# Mutating a nanobody against a DUF5615 family PIN-like protein

A glutamate on one helix stands out in this site: the starting nanobody meets it with two arginines and surrounds it with nonpolar side chains. It belongs to the target, a DUF5615 family PIN-like protein from a Nitrospirota bacterium. Every structure and binding effect here is predicted by computer, not measured.

Target sequence: MRFLVDENLPFSLTQLLREFNHDVFDVADSSLRGSPDERLWKLSARESRVIITKDLDFPFPHISPYPPGLILIRVPDFFTGEQITRLFSKALKTMNLEDLKGQIIVVSPGQIRFRPLQSK

Starting nanobody: QVKLEESGGGSVQAGGSLRLSCAASGHTIINNVVGWFRQVPGKEREGVARILVKYELTWYADSVRDRFTISQDNAKNTVYLQMNSLKLEDTAIYYCTLRKFPLGRGEPRISVWGQGTQVTVSS

Predicted starting complex, target first:
Amino acid sequence: MRFLVDENLPFSLTQLLREFNHDVFDVADSSLRGSPDERLWKLSARESRVIITKDLDFPFPHISPYPPGLILIRVPDFFTGEQITRLFSKALKTMNLEDLKGQIIVVSPGQIRFRPLQSK
Amino acid sequence: QVKLEESGGGSVQAGGSLRLSCAASGHTIINNVVGWFRQVPGKEREGVARILVKYELTWYADSVRDRFTISQDNAKNTVYLQMNSLKLEDTAIYYCTLRKFPLGRGEPRISVWGQGTQVTVSS
């Protein structure tokens, strides 16, 4: 699958995805570091990348076309990068990646929730 | 100084099973990706299975999924490949690999390879 990993996420999360042969655009390792979230939304839609982010400003339902999917990491501010990557690794064990398409996935400690990216 | 010792190879009839072992010495496996590649003479090596040891996350090539299982024993610093329902096309030299899983940018990507163990599947 193709992903875009927002700059506030740990590098180990990007590397974890690459170990599974995913195509990952790592914002922190690119010229788009510091870009507004709307620019990342548009890029992800254009390049068919599932967005992974902690940012509360996502999604942008008024901006079409949409990315193929969105993963929202919801953790307390004190979570370290290692704790975030470990949480994400547990989520990957419990989900089928094909189920990401058209969905918003909220990953939090002890819980994974799915809802449609396009509601109505 | 990291050494990998593979064992468990051999000959088996199609449909049979083998279990490969990869014992690491000189370095703990916990912060590493440990896995298996295989090579048929005259062809390029292909990835078979790997495990991100710290996260207990596994990856399998499509050709072996549901037949092969990779596992770890951290106390023995060892990774195993259980190979079930073996087919003629599984005949190859199997190499254990170990490489550091980078937690930060700029960490070196160093890979260590075992000497290989022959697996032969006959009809």
């Amino acid at each position: 699958m193709r992903f875009l990993v927002d700059e506030n996420l740990p590098f180990s999360l990007t590397q974890l995805l690459r170990e599974f042969n995913h195509d990952v655009f790592d914002v922190a390792d690119s010229s788009l570091r510091g870009s507004p979230d709307e620019r990342l939304w548009k890029l992800s839609a254009r390049e068919s990348r599932v967005i992974i982010t902690k940012d509360l400003d996502f999604p942008f339902p008024h901006i079409s076309p949409y990315p193929p999917g969105l993963i929202l990491i919801r953790v307390p501010d004190f979570f370290t990068g290692e704790q975030i990557t470990r949480l994400f690794s547990k989520a990957l064990k419990t989900m089928n990646l094909e189920d990401l398409k058209g969905q918003i996935i909220v990953v939090s400690p002890g819980q994974i929730r799915f809802r449609p990216l396009q509601s109505k | 100084q990291v050494k990998l010792e593979e064992s468990g190879g051999g000959s088996v009839q199609a449909g049979g099973s083998l279990r490969l072992s990869c014992a690491a010495s000189g370095h703990t496996i916990i912060n590493n990706v440990v896995g298996w590649f295989r090579q048929v003479p005259g062809k390029e090596r292909e990835g078979v299975a790997r495990i991100l040891v710290k996260y207990e996350l596994t990856w399998y090539a499509d050709s072996v999924r549901d037949r092969f299982t990779i596992s770890q024993d951290n106390a023995k610093n060892t990774v195993y490949l259980q190979m079930n329902s073996l087919k003629l096309e599984d005949t190859a030299i199997y190499y254990c690999t170990l490489r550091k899983f980078p937690l930060g940018r700029g960490e070196p990507r160093i890979s260590v390879w075992g000497q290989g163990t022959q697996v032969t599947v006959s009809s």

Numbering is sequential along each chain and follows no antibody scheme. The glutamate is target E19, and all mutations are in the binder.

## 1. Y55->L + G104->S

Binder Y55, in CDR2, lies against target L16, E82, T85, R86 and S89, with hydrogen bonds to E82 and, through its backbone, K93. G104, in CDR3, grazes target F11. If both mutations are made, binding is likely to be far poorer than at the start.

No reliable pose emerges. Leucine has neither tyrosine's broad ring nor its hydroxyl, a plausible cost, though serine could also restrict CDR3.

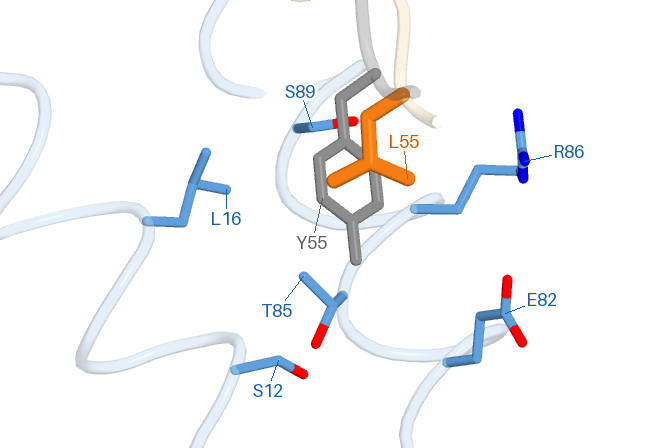
Y55->L near target L16, E82, T85, R86 and S89, with the old side chain gray, the new one orange and target residues blue. These views use one predicted model apiece and draw its polar contacts as dashes; the discussion ignores those that don't recur across predictions.

## 2. L52->F + L103->T

Binder L52, in CDR2, rests on target L16 and E19, while L103, in CDR3, only brushes target F11, S12 and E82. With this pair, the binder is expected to bind less tightly than the starting design.

The variant cannot be placed with confidence. A phenyl ring may be too bulky for the space leucine fills against the helix.

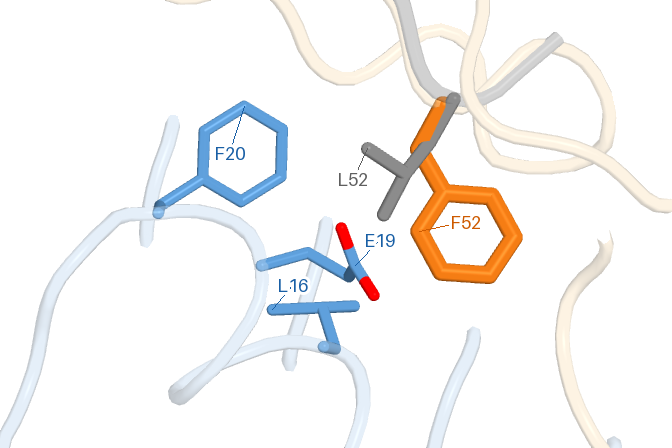
L52->F beside target L16, E19 and F20.

## 3. Y55->H + W59->T

Binder Y55 spans target L16 and the helix bearing E82 and R86, and binder W59 leans on target F20. Carrying both mutations, the nanobody is now predicted to bind less readily.

Its pose is uncertain. Both replacements are smaller and fairly polar, so lost packing surface is a reasonable guess.

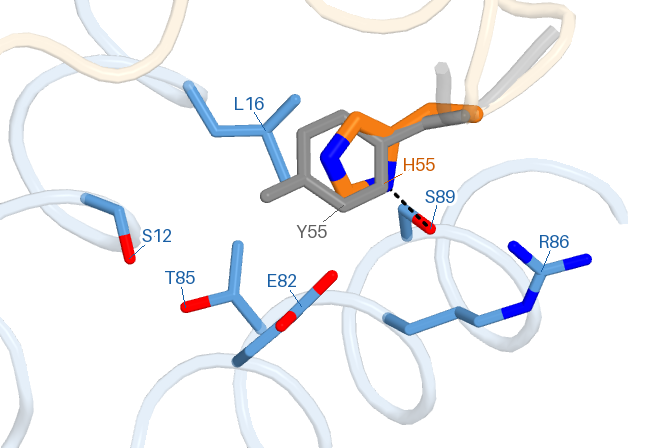
Y55->H among target L16, E82, T85, R86 and S89.

## 4. E56->Y + L103->E

Binder E56 just reaches target K93, and binder L103 skims target F11, S12 and E82. Incorporating these mutations should leave predicted affinity about the same, and the starting design stays.

Y56 and E103 remain at the fringe, while binder K54 now presses on target R86, bringing like charges close. The mutated side chains probably contribute little, given how much their chemistry changes.

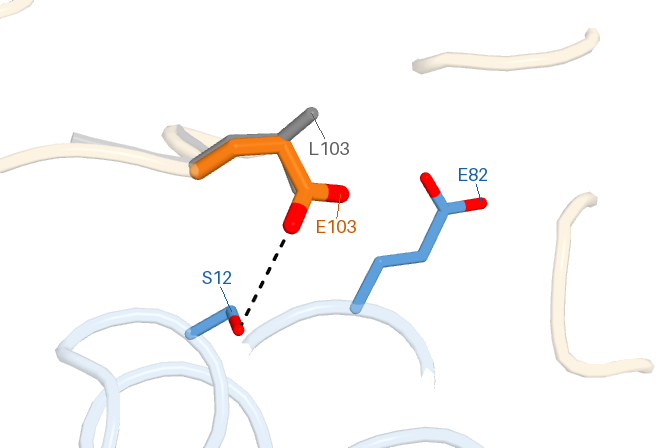
L103->E near target S12 and E82.

## 5. F101->A + G104->Q

Binder F101, in CDR3, covers target S12, Q15, L16 and E19; binder G104 hardly meets target F11. Next to the best design so far, this variant is predicted to bind far worse.

There is no dependable pose to inspect. Alanine probably leaves a gap on the helix face, although the loss of glycine may also matter.

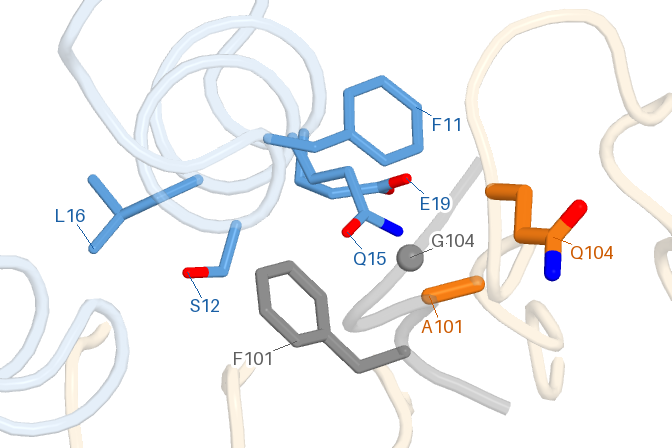
F101->A + G104->Q with target F11, S12, Q15, L16 and E19.

## 6. I30->R + L57->A

Binder I30, in CDR1, has no lasting target contact. L57, in CDR2, sits against target L16, F20, S89 and K93. If these mutations are made, binding is likely to be better, and both are carried forward.

A57 keeps only target F20, and R30 comes near the like-charged target R86. Binder K54 gains packing on target E82, and the backbone of binder E56 hydrogen-bonds to target K93. Binder P102 shifts from target Q15 to S12, while binder Y55 and F101 lose target S89 and S12, respectively. These contacts do not clearly explain the gain; perhaps a smaller residue lets CDR2 settle differently.

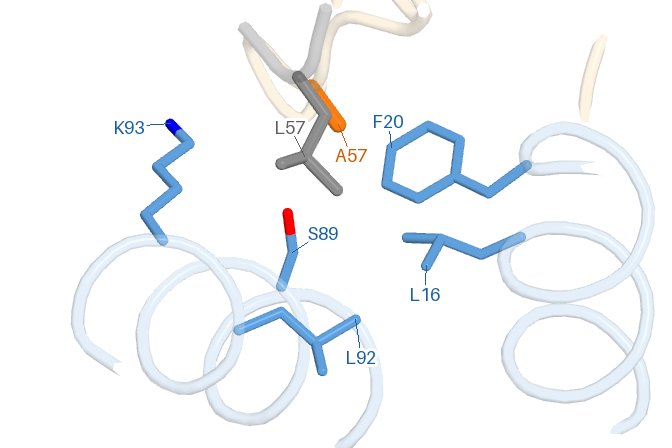
L57->A among target L16, F20, S89, L92 and K93.

## 7. F101->L + L103->I

In the new best design so far, F101 covers target Q15, L16 and E19, and the L103 backbone hydrogen-bonds to target Q15. With these mutations, the binder is expected to bind much less tightly.

L101 reaches only target Q15, and I103 merely grazes target F11. Binder P102 takes over the bond to Q15 but leaves target S12, and binder R105 loses its salt bridge to target D29. Extra packing by binder Y55 on target S12 and E82 does not compensate. Position 101 seems to need the reach of a ring as well as hydrophobicity.

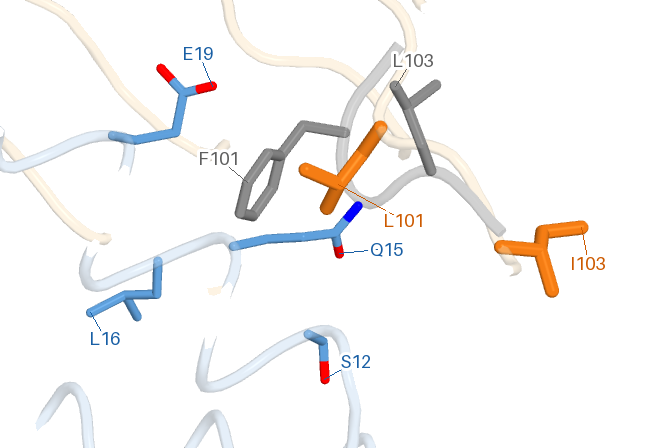
F101->L + L103->I against target S12, Q15, L16 and E19.

## 8. L52->F + F101->H

Binder L52 and F101 share target L16 and E19, and F101 also meets target Q15. Bearing both changes, the binder is now predicted to bind far less readily.

No trustworthy pose results. Histidine keeps a ring, but a polar one that may suit target L16 poorly. F52 also appears in variant 2 and could share the blame.

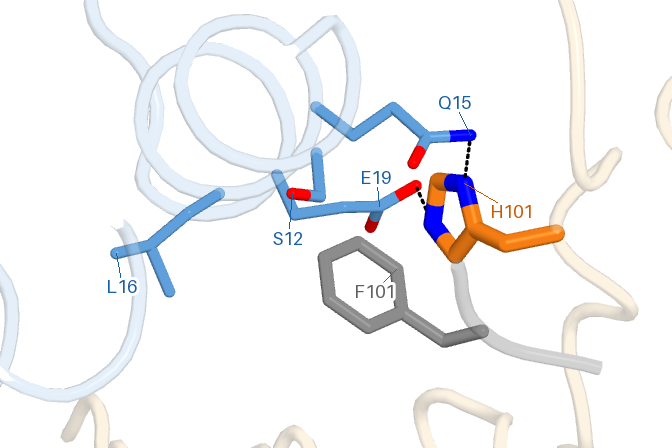
F101->H beside target S12, Q15, L16 and E19.

## 9. R99->S + R105->I

In CDR3, R99 forms a salt bridge with target E19, while R105 lies on target F11 and pairs with target D26 and D29. Incorporating these mutations is predicted to reduce affinity sharply.

Neither new residue holds a steady contact, and the only gain is binder Y55 packing on target E82. The acidic groups probably need long, positive partners, though the share of each arginine is unresolved.

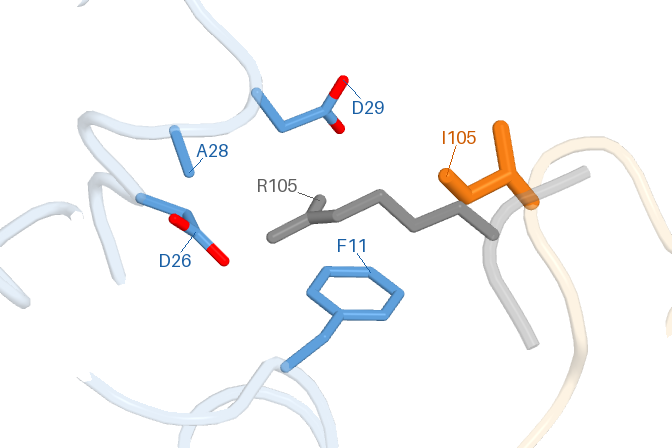
R105->I near target F11, D26, A28 and D29.

## 10. R50->M + L103->V

Binder R50 forms a salt bridge with target E19 and hydrogen-bonds to that residue's backbone and to target N21. The binder's L103 backbone bonds to target Q15. Next to the best design so far, this variant is modelled to bind worse.

V103 keeps its backbone bond, but M50 only skims target E19 and F20. Binder L52 slides from E19 to F20, binder W59 bonds to the F20 backbone, and binder K54 loses packing on target E82. The missing polar network of R50 is the likelier cause.

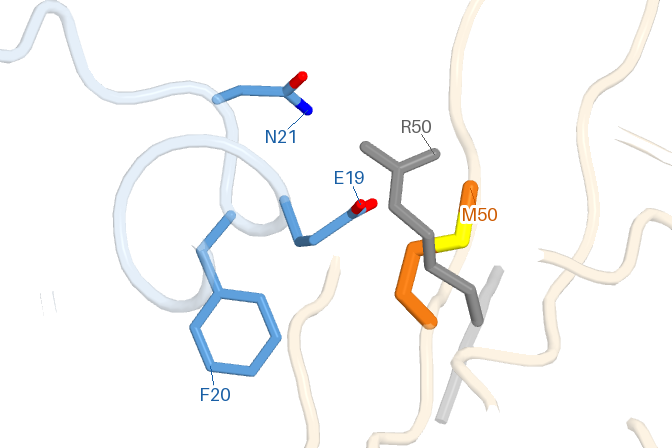
R50->M beside target E19, F20 and N21.

## 11. L52->V + Y55->R

Binder L52 contacts target L16 and E19, and binder Y55 currently rests on target T85 and R86. If both mutations are made, binding is likely to be much poorer.

The pose is unresolved. Arginine may be repelled by target R86, and valine may be too short to fill leucine's place.

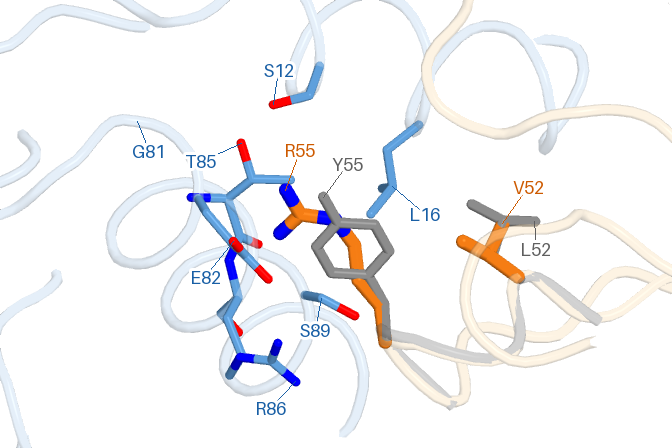
L52->V + Y55->R laid onto the earlier design's pose, near target L16, E82, T85, R86 and S89.

## 12. R50->P + R105->G

Binder R50 engages target E19 and N21, and binder R105 engages target F11, D26 and D29. With these mutations, the binder is expected to bind far less tightly.

No convincing placement is found. Neither replacement can form a salt bridge, and proline may also distort the strand entering CDR2.

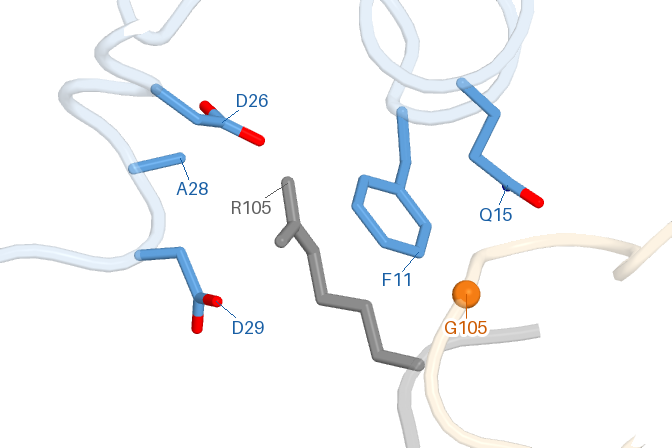
R105->G laid onto the earlier design's pose, near target F11, Q15, D26 and D29.

## 13. R50->L + Y55->F

Binder R50 bonds to target E19 and N21, while binder Y55 lies along target T85 and R86. Mutated at both sites, the binder is now predicted to bind less readily.

F55 retains that packing and adds a backbone hydrogen bond to target S89. L50 scarcely reaches target E19, and binder L52 again moves from E19 to target F20. The resemblance to variant 10 points toward the lost arginine, without proving the tyrosine hydroxyl dispensable.

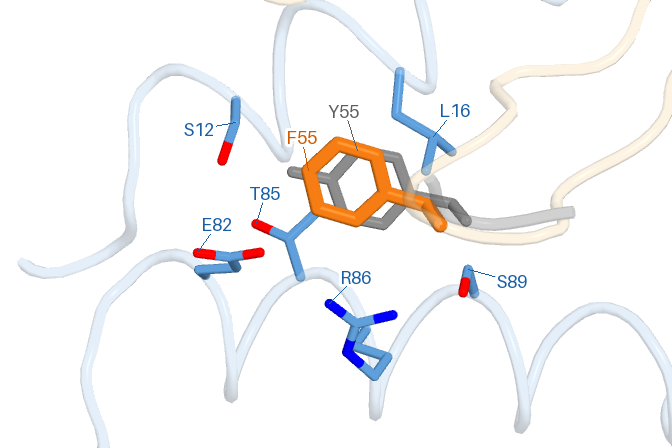
Y55->F among target L16, E82, T85, R86 and S89.

## 14. L52->Y + R99->E

Binder L52 sits on target L16 and E19, and binder R99 pairs with the charge of E19. Incorporating these mutations is expected to reduce affinity greatly.

The complex has no reliable pose. E99 would face a like charge, and tyrosine at 52 may crowd the helix, as suspected for phenylalanine.

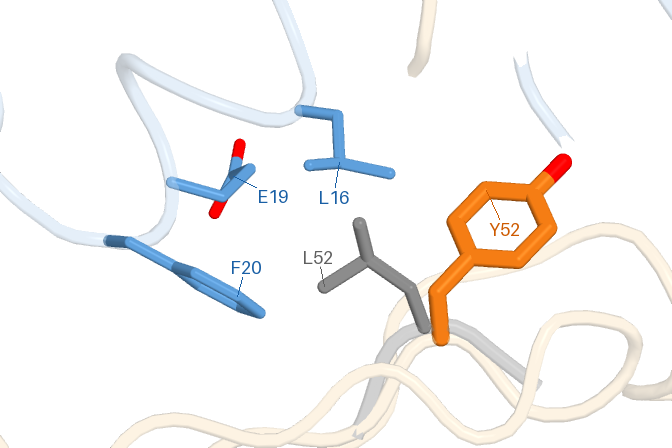
L52->Y laid onto the earlier design's pose, beside target L16, E19 and F20.

## 15. L52->I + T58->P

Binder L52 rests against target L16 and E19, and T58, also in CDR2, lightly brushes target F20. Next to the best design so far, this variant is predicted to bind better, and both mutations are kept.

I52 and P58 make the same contacts as their predecessors. Binder R50 adds packing on target E19 and binder Y55 regains target S89, while binder K54 loses packing on target E82. Isoleucine may fit more snugly at the same size, or proline may steady the loop; the two effects cannot be separated.

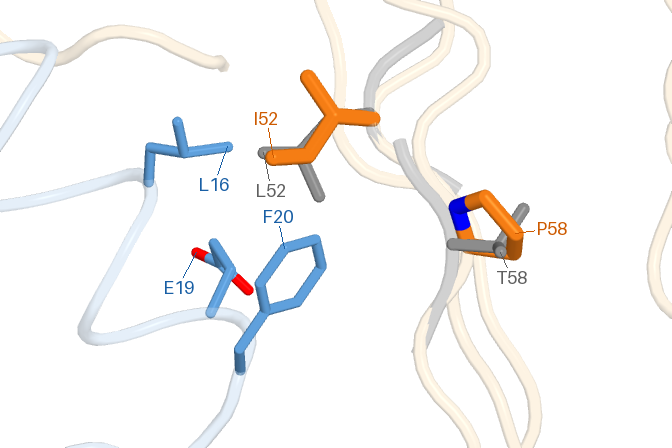
L52->I + T58->P with target L16, E19 and F20.

## What the predictions favor

The best design overall is variant 15, carrying I30->R + L52->I + L57->A + T58->P. It is predicted to bind far better than the start, with moderate confidence in the modelled interface.

Final nanobody: QVKLEESGGGSVQAGGSLRLSCAASGHTIRNNVVGWFRQVPGKEREGVARIIVKYEAPWYADSVRDRFTISQDNAKNTVYLQMNSLKLEDTAIYYCTLRKFPLGRGEPRISVWGQGTQVTVSS

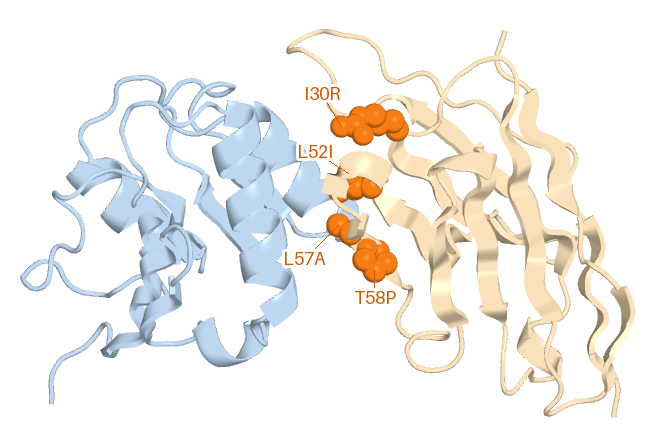
The final complex, with the target pale blue, the binder pale orange and side chains that differ from the start as orange spheres.

Because mutations come in pairs, preferences at single positions are inferences. The predictions favor arginines at binder positions 50 and 99 around target E19, and another at 105 across target F11, D26 and D29. Over target L16 and E19, they favor phenylalanine at binder position 101 and a medium aliphatic residue, isoleucine or leucine, at 52. Against the target helix bearing E82 and R86, they favor tyrosine at binder position 55, beside the salt bridge from binder K54 to E82.

Alanine at binder position 57 and proline at 58 each accompany a predicted gain, while 56 and 103 bond through their backbones and appear more tolerant. The predictions argue against replacing the arginines at 50, 99 or 105, putting a ring or a shorter side chain at 52, shrinking the residue at 101, or trading tyrosine at 55 for leucine, histidine or arginine.